Nanobody mutations against a DUF2716 domain-containing protein from Metabacillus indicus

Target sequence: MSNWIELSSKEDKELYKKIYKKLKFKPSTVEFPSFVVPSPFISYDISHCLVDMSQFESLNSDLKNKTLHNLKEVTKKDEFIYGFDWNHASYWVNPHLDFPKTECNEWLVPVFPDGDYYFFLQENLDWGILGHPWEKSITIFGPDLLQAFKNVSPSLFWKVLRKG

Starting nanobody: QVQLVESGGGLVQPGGSLRLSCAASGFTVFEYSTAWFRQAPGKEREGVSWLRGFSGTTTYVDSVKDRFTISRHNANNTVYLQMNMLKPEDTAIYYCAARPGRYISSNPDKYAYWGQGTQVTVSS

Structure prediction before any mutation:
């Protein structure tokens, strides 16, 4: 079964409507957090990862592995979620299926928000992960996903920016 | 304003070498991930080599590993692709691409800035 299936034009428009309406998404380089998520949530400041250049590869790998683990914990085996890349192609992703191998060893939408907004969202936006490239933060919302990240926490998630 | 200008393409015999240059302006190459893509006639544009912003970690597709070397050079703000042991299958237009930050991707759509391309032809 294929994984990381590019959204059709119709599906992409529908996802944008959901994000702008349900998350009140207002992209900004100066006004944060640029979205509103339901409680409970935690936003982590990840700017410290950008200071020590020698640690990025290790921290990014840890983030990816633990995020995949936690996404598996909160999804059914046949469940597809959104991998959203603002202003680029977005995808249906099943955490339980093999990810396509790429020559550069990166996901088609990364978790680490360097240079753009990257979101992973349950189909109805009941939970998700929101990467903000200018605030340099990652927000987790939804009670089950929050619990998964508390149980298996990426190393770079040690500085809380806000919670609710 | 970011700008990329490629040079160094040409006609070369199998087994030969070429060095492609990608001169950047409007940003420092240190803070951007850069990549070389190539496109053969009738084929999709494909990634060849990547250099991660900041750390400078390099990655290559298997077909060019040990033959091609991507490098980032100091204050002259230029990225190079040294191509050795060239084969006819390396014939393509080669493009330099860049995006802010550390993320690298095999998907050309993830890169904000592109050079005009330089033709490399490997032929007897």
């Amino acid at each position: 079964m294929s994984n990381w299936i590019e959204l059709s034009s119709k599906e992409d428009k529908e996802l944008y409507k959901k994000i702008y309406k349900k998350l009140k998404f207002k992209p900004s380089t100066v006004e944060f957090p640029s979205f509103v998520v339901p409680s409970p949530f935690i936003s982590y400041d990840i700017s410290h990862c950008l200071v020590d250049m020698s640690q990025f590869e290790s921290l990014n790998s840890d983030l990816k592995n633990k995020t995949l683990h936690n996404l598996k914990e909160v999804t059914k085996k046949d469940e597809f979620i959104y991998g959203f890349d603002w202003n680029h192609a977005s995808y249906w992703v099943n955490p339980h299926l093999d990810f396509p191998k790429t020559e550069c060893n990166e996901w088609l939408v990364p978790v680490f928000p360097d240079g753009d907004y990257y979101f992973f969202l349950q189909e109805n936006l009941d939970w998700g992960i929101l990467g903000h490239p200018w605030e340099k933060s990652i927000t987790i919302f939804g009670p089950d996903l929050l619990q998964a990240f508390k149980n298996v926490s990426p190393s770079l998630f040690w500085k809380v920016l806000r919670k609710g | 304003q970011v700008q990329l200008v490629e040079s160094g393409g040409g006609l070369v015999q199998p087994g030969g070498s070429l060095r492609l240059s990608c001169a950047a302006s409007g940003f420092t190459v240190f803070e951007y991930s850069t990549a070389w893509f190539r496109q053969a006639p009738g084929k999709e544009r494909e990634g060849v080599s990547w250099l991660r912003g900041f750390s400078g970690t390099t990655t290559y597709v298997d077909s060019v590993k040990d033959r091609f070397t991507i490098s980032r050079h100091n204050a002259n703000n230029t990225v190079y692709l040294q191509m050795n042991m060239l084969k006819p299958e390396d014939t393509a237009i080669y493009y330099c691409a860049a995006r802010p930050g550390r993320y690298i991707s095999s998907n050309p759509d993830k890169y904000a800035y592109w050079g005009q391309g330089t033709q490399v032809t490997v032929s007897s």

The site is an acidic surface with hydrophobic patches. The target's helices supply Leu50, Met53, Phe56 and Glu57, its strands Asp85 and Tyr118, and its loops His88 and much of the stretch from Thr102 to Asp116. The nanobody's CDR2 reaches from target Met53 and Glu57 across to Glu103 and Cys104, while CDR3 lies along the loops around target Pro110 and extends to Leu50. Both chains are numbered sequentially, without an antibody scheme.

All structures and outcomes here are computed predictions, and binding has not been measured. Each mutant is compared with its parent, the best design up to that point.

W50Y, in CDR2, is expected to be a weaker binder than the starting nanobody. The parent's Trp50 rests against target Glu103 and Cys104. Tyrosine offers a smaller ring, but the mutant cannot be placed reliably on the target, so the cause of the loss is unclear.

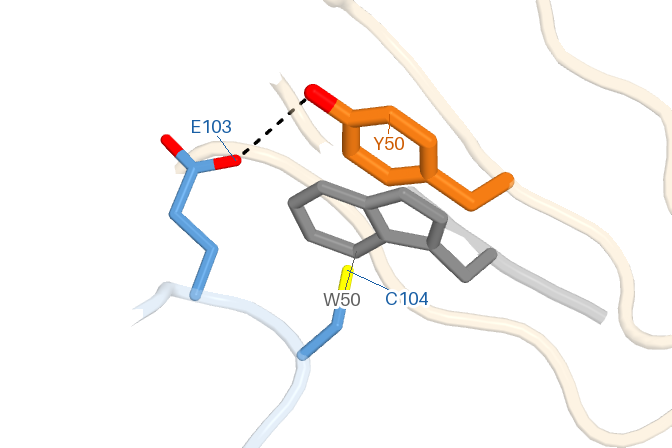
W50Y beside target Glu103 and Cys104, with the old side chain in gray, the new one in orange and target residues in blue. Only one of the repeated predictions is pictured each time, with dashes for its possible hydrogen bonds; some don't hold up in repeat predictions, and the text doesn't count them.

With F54W/Y103K/D109Q, a much weaker binder is expected. In the parent, Phe54 lies against target Met53, and Asp109 grazes target His88. Binder Tyr103 contacts target Glu106 and Pro110 and hydrogen-bonds to the backbone of Trp107 and Leu108. The mutant has no dependable modelled position. Lysine may suit the nonpolar proline surface poorly, but its effect cannot be separated from the other two mutations.

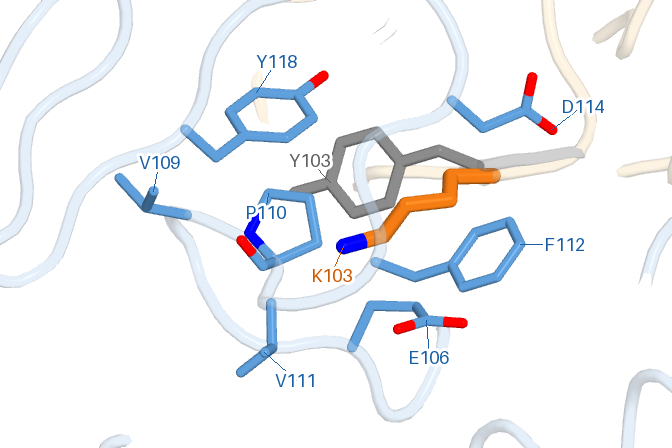
Y103K overlaid on the parent's pose, near target Glu106, Pro110 and Asp114.

S55R is expected to weaken binding. Binder Ser55 only brushes target Met53 and Glu57. Although arginine could in principle pair with that glutamate, no convincing complex emerges, perhaps because there is little room for a long side chain.

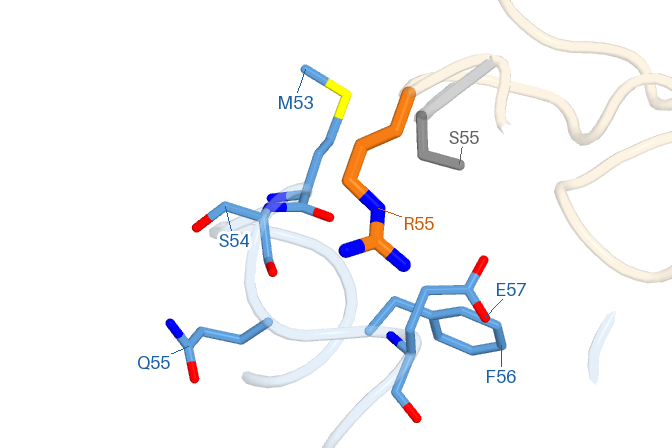
S55R overlaid on the parent's pose, alongside target Met53 through Glu57.

The F54Y mutant is expected to bind about as well as the parent and is not carried forward. Either ring sits against target Met53, and the added hydroxyl finds no evident partner.

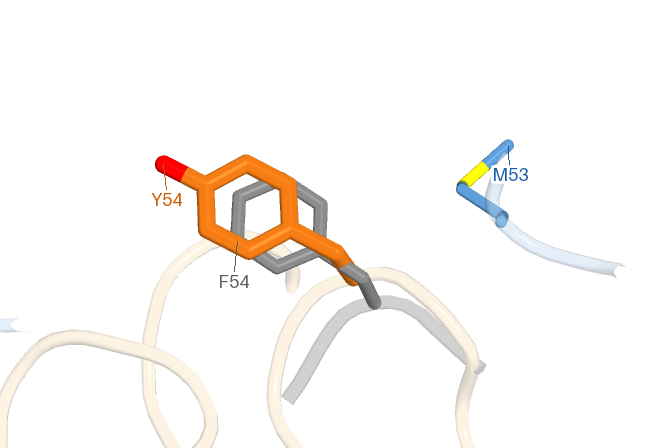
F54Y next to target Met53.

R52S is expected to be a far weaker binder. The parent's Arg52 lies against target Phe56 and Glu57 and forms salt bridges with both Glu57 and Glu106, linking a helix to a loop. Serine has neither the reach nor the charge for this, which probably explains why the mutant's placement becomes uncertain.

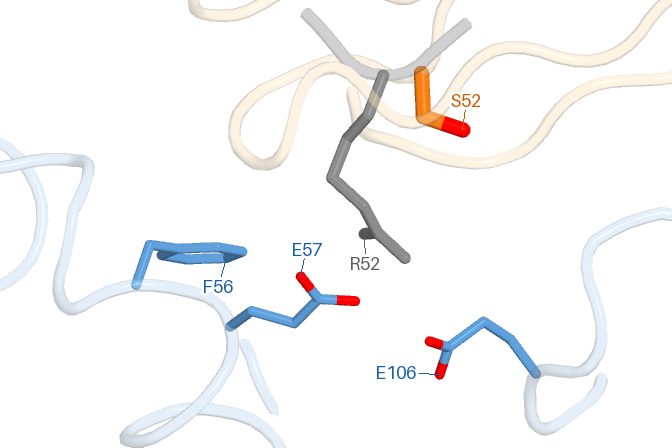
R52S with target Phe56, Glu57 and Glu106.

At the same position, R52Y is also expected to bind far more weakly, again without a reliable pose. Tyrosine keeps bulk but cannot make either salt bridge. Taken with serine, it suggests that size alone cannot replace a positive charge between the target's two glutamates.

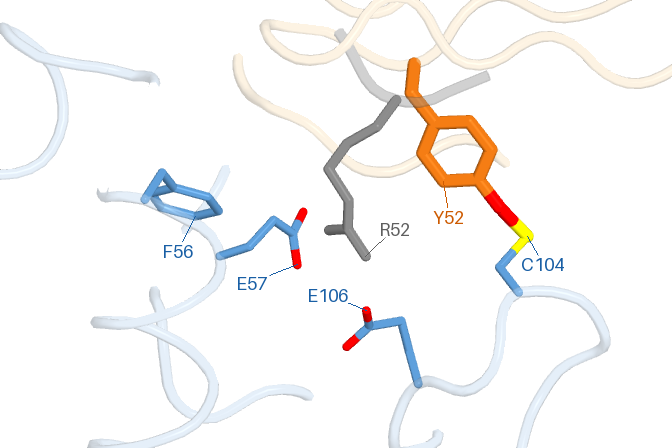
R52Y with target Phe56, Glu57, Cys104 and Glu106.

Y103L, in CDR3, is expected to be a stronger binder and becomes the parent. Binder Leu103 gives up tyrosine's hydrogen bonds to the target backbone and its contact with Glu106. It keeps target Pro110 and now meets Asp114 and Tyr118. A compact aliphatic side chain seems to fit well enough to outweigh the lost hydrogen bonds, which often yield little net gain because they replace bonds to water.

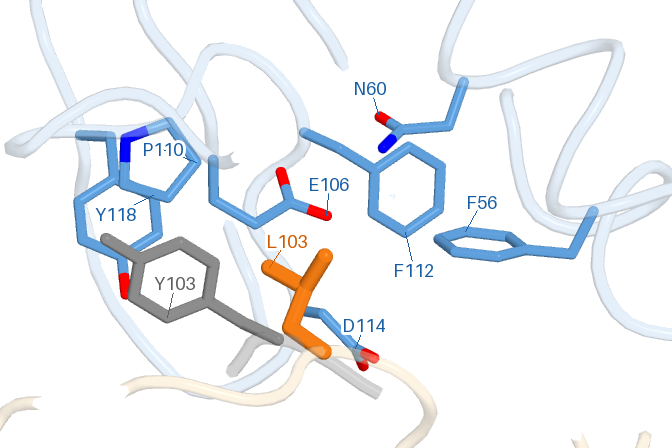
Y103L among target Glu106, Pro110, Asp114 and Tyr118.

R99E/R102K/S106D is expected to be much weaker than this new parent. Binder Arg102 had contacted target Leu50 and Phe56, hydrogen-bonding to the Leu50 backbone and, through its own backbone, to Asp114. Binder Arg99 had lightly touched target Asp114, Asp116 and Tyr118, as Ser106 had target Thr102 through Cys104. The mutant cannot be positioned with confidence. Repulsion between two new carboxylates and the acidic surface is plausible, though lysine's shorter reach may also matter.

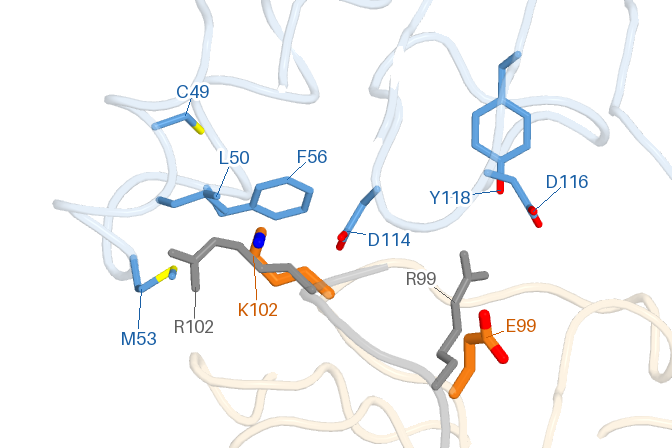
R102K and R99E with target Leu50, Phe56, Asp114, Asp116 and Tyr118.

A weaker binder is expected from L103F/S105G/D109G. Binder Phe103 retains target Pro110 but loses Asp114 and Tyr118. The glycines, like the residues they replace, only skim target Cys104 and His88, and binder Ser106 gains a hydrogen bond to target Glu103. Either the returning aromatic ring or a more flexible CDR3 could outweigh that gain.

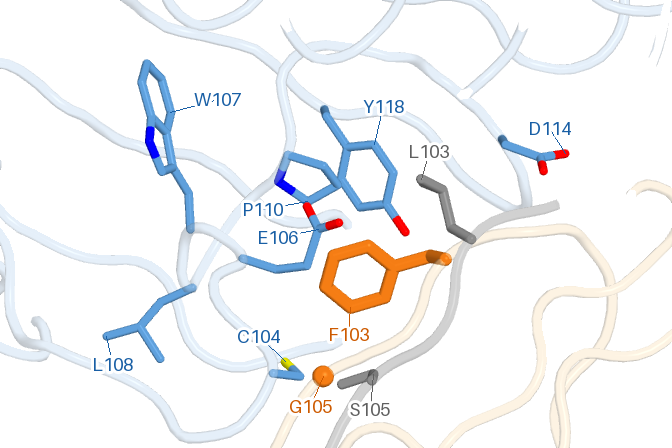
L103F and S105G near target Cys104, Pro110, Asp114 and Tyr118.

For F54I/S55I/P100H, predicted binding drops sharply. The parent's Phe54 and Ser55 make only glancing contact near target Met53, and its Pro100 has no consistent partner. These sparse contacts do not explain the loss, and the mutant offers no trustworthy pose to inspect.

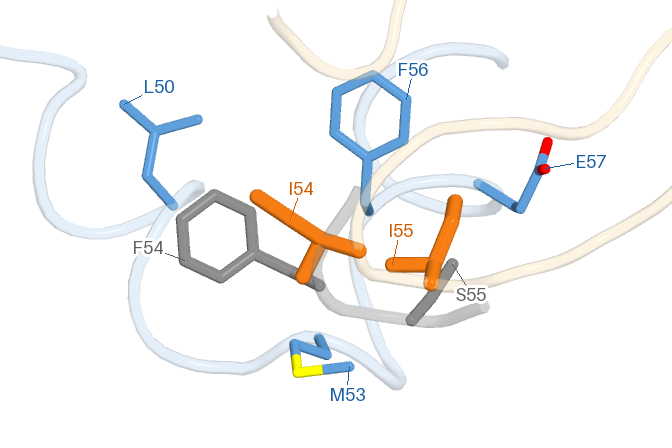
S55I and F54I beside target Leu50, Met53, Phe56 and Glu57.

R102Y is expected to be a weaker binder. Tyrosine keeps the contact with target Phe56 and the main-chain hydrogen bond to Asp114, but leaves Leu50 and lies against Glu57. Binder Arg52 loses its salt bridge to that glutamate, while binder Lys110 gains one to target Asp116. Losing the hold on Leu50 and disturbing Arg52 are the likely costs.

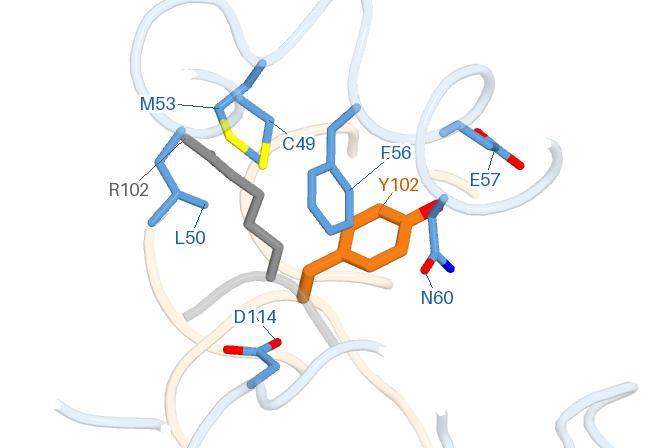
R102Y among target Leu50, Phe56, Glu57 and Asp114.

The mutant R99N/G101D/S106Q is expected to bind far more weakly, and its position on the target is unresolved. All three parent residues touch the target lightly, with Arg99 and Gly101 both near target Asp114. Removing a positive charge and adding a negative one there may be unfavorable, as may replacing a glycine within the loop.

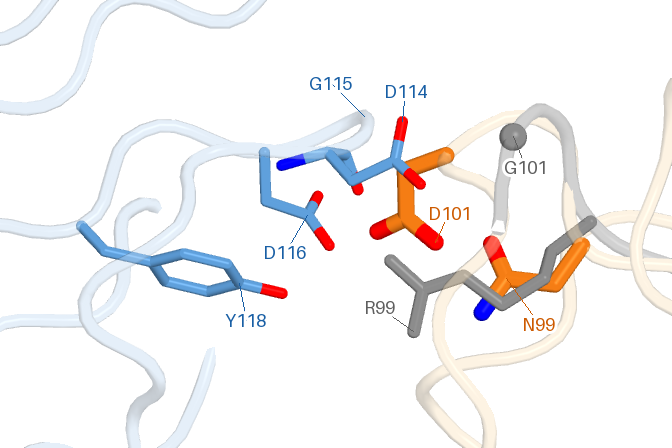
G101D and R99N overlaid on the parent's pose, near target Asp114, Asp116 and Tyr118.

R102Q gives what is expected to be a weaker binder. Glutamine preserves the contact with target Phe56 and the main-chain bond to Asp114, but loses both interactions with Leu50. New links from binder Lys110 to target Asp116 and Tyr118 do not make up the difference. Both single mutations at 102 give up Leu50, suggesting that arginine is valuable for reaching it, and perhaps for its charge.

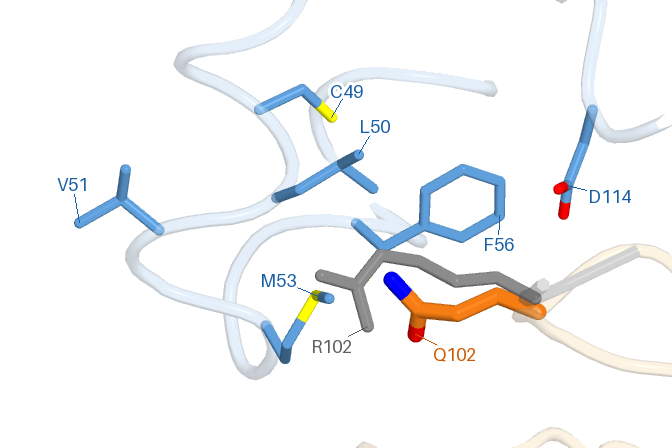
R102Q among target Leu50, Met53, Phe56 and Asp114.

Much weaker binding is expected for S55R/G101A/D109Y. In the parent, these positions sit at the fringes of target Met53 and Glu57, Asp114, and His88, respectively. All three side chains grow, and no reliable complex is predicted. S55R was unfavorable alone and may contribute, but the share of each mutation is unknown.

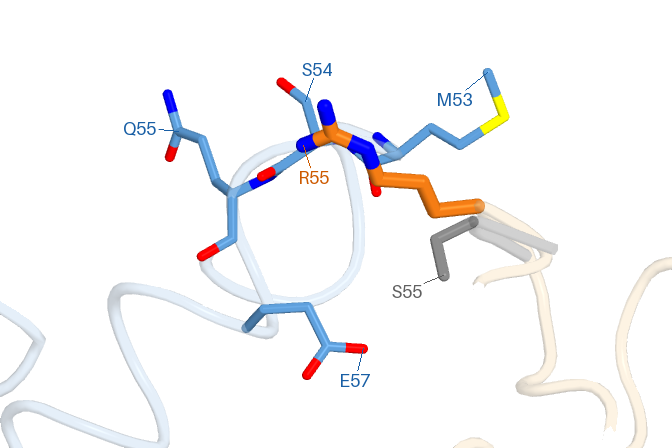
S55R overlaid on the parent's pose, near target Met53, Ser54, Gln55 and Glu57.

W50Y/P100F/S106N is expected to be a stronger binder, and all three mutations join Leu103 in the parent. Binder Tyr50 keeps tryptophan's contacts with target Glu103 and Cys104 and adds a hydrogen bond to Glu103, which binder Thr59 now also touches. Binder Asn106 settles against target Thr102, and Phe100 brushes target Asp114 and Gly115. A closer fit to the target's Thr102 to Cys104 loop may explain the gain. W50Y alone was unfavorable in the starting nanobody, so its effect may depend on its companions or on Leu103, and no single mutation can take the credit.

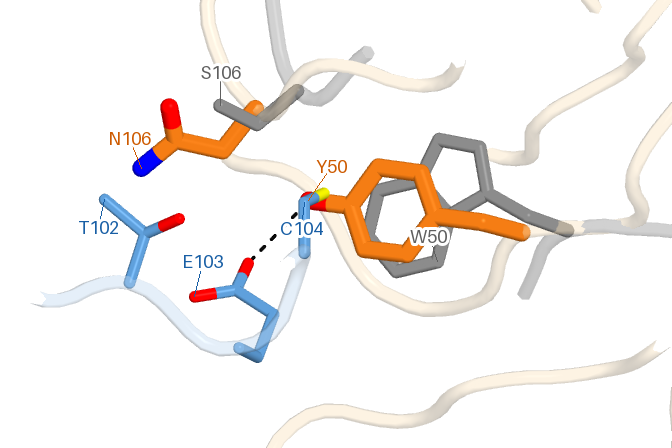
W50Y and S106N with target Thr102, Glu103 and Cys104.

L103I is expected to bind more strongly still and is kept. Binder Ile103 stays against target Pro110 but drops leucine's contacts with Asp114 and Tyr118, while binder Thr59 gains a hydrogen bond to the backbone of target Glu103. The dropped contacts therefore seem dispensable. Branching closer to the backbone may help seat CDR3, though the local contacts alone do not explain the gain.

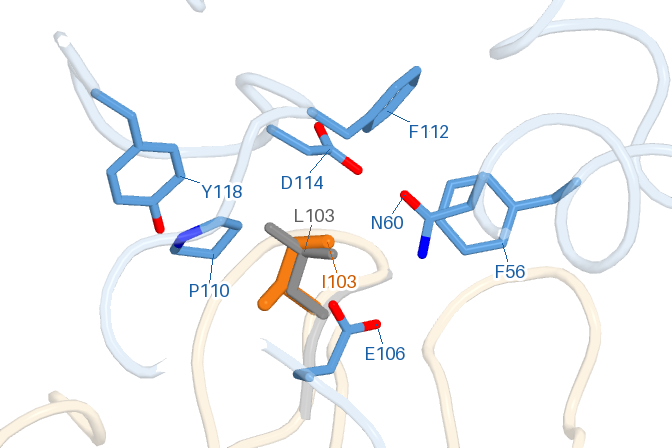
L103I among target Glu106, Pro110, Asp114 and Tyr118.

The best design is thus W50Y/P100F/Y103I/S106N. It is expected to be a far stronger binder than the starting nanobody, with moderate confidence in the modelled interface.

Final nanobody: QVQLVESGGGLVQPGGSLRLSCAASGFTVFEYSTAWFRQAPGKEREGVSYLRGFSGTTTYVDSVKDRFTISRHNANNTVYLQMNMLKPEDTAIYYCAARFGRIISNNPDKYAYWGQGTQVTVSS

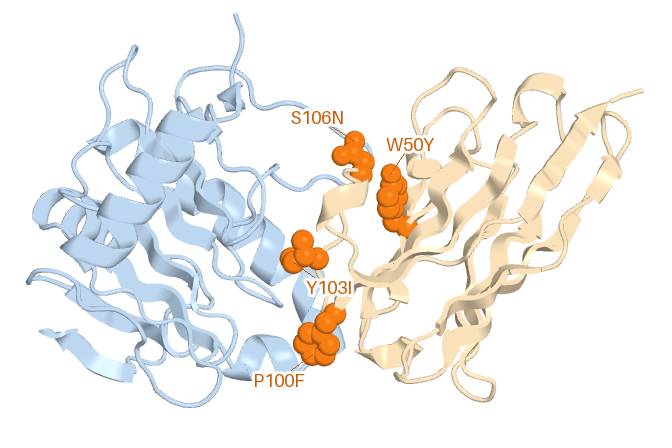
The final complex, with the target in pale blue, the nanobody in pale orange and side chains that differ from the start as orange spheres.

The predictions favor a binder that meets this acidic site with long, well-placed positive side chains. The best supported are Arg52, bridging target Glu57 and Glu106, and Arg102, spanning target Leu50, Phe56 and Asp114. In the final model, binder Arg99 and Lys110 also pair with target Asp116 and Asp85, respectively, although neither role is isolated by a mutant.

At binder position 103, the predictions prefer a branched aliphatic residue against target Pro110, with isoleucine ahead of leucine and leucine ahead of tyrosine. Position 54 accepts phenylalanine or tyrosine against target Met53, and binder Tyr50, Phe100 and Asn106 are favored as a set. The predictions argue against replacing Arg52 or Arg102 and against arginine at 55, despite the nearby acid. They also disfavor acidic residues at 99, 101 and 106 and extra glycines in CDR3, though that evidence comes only from combined mutations.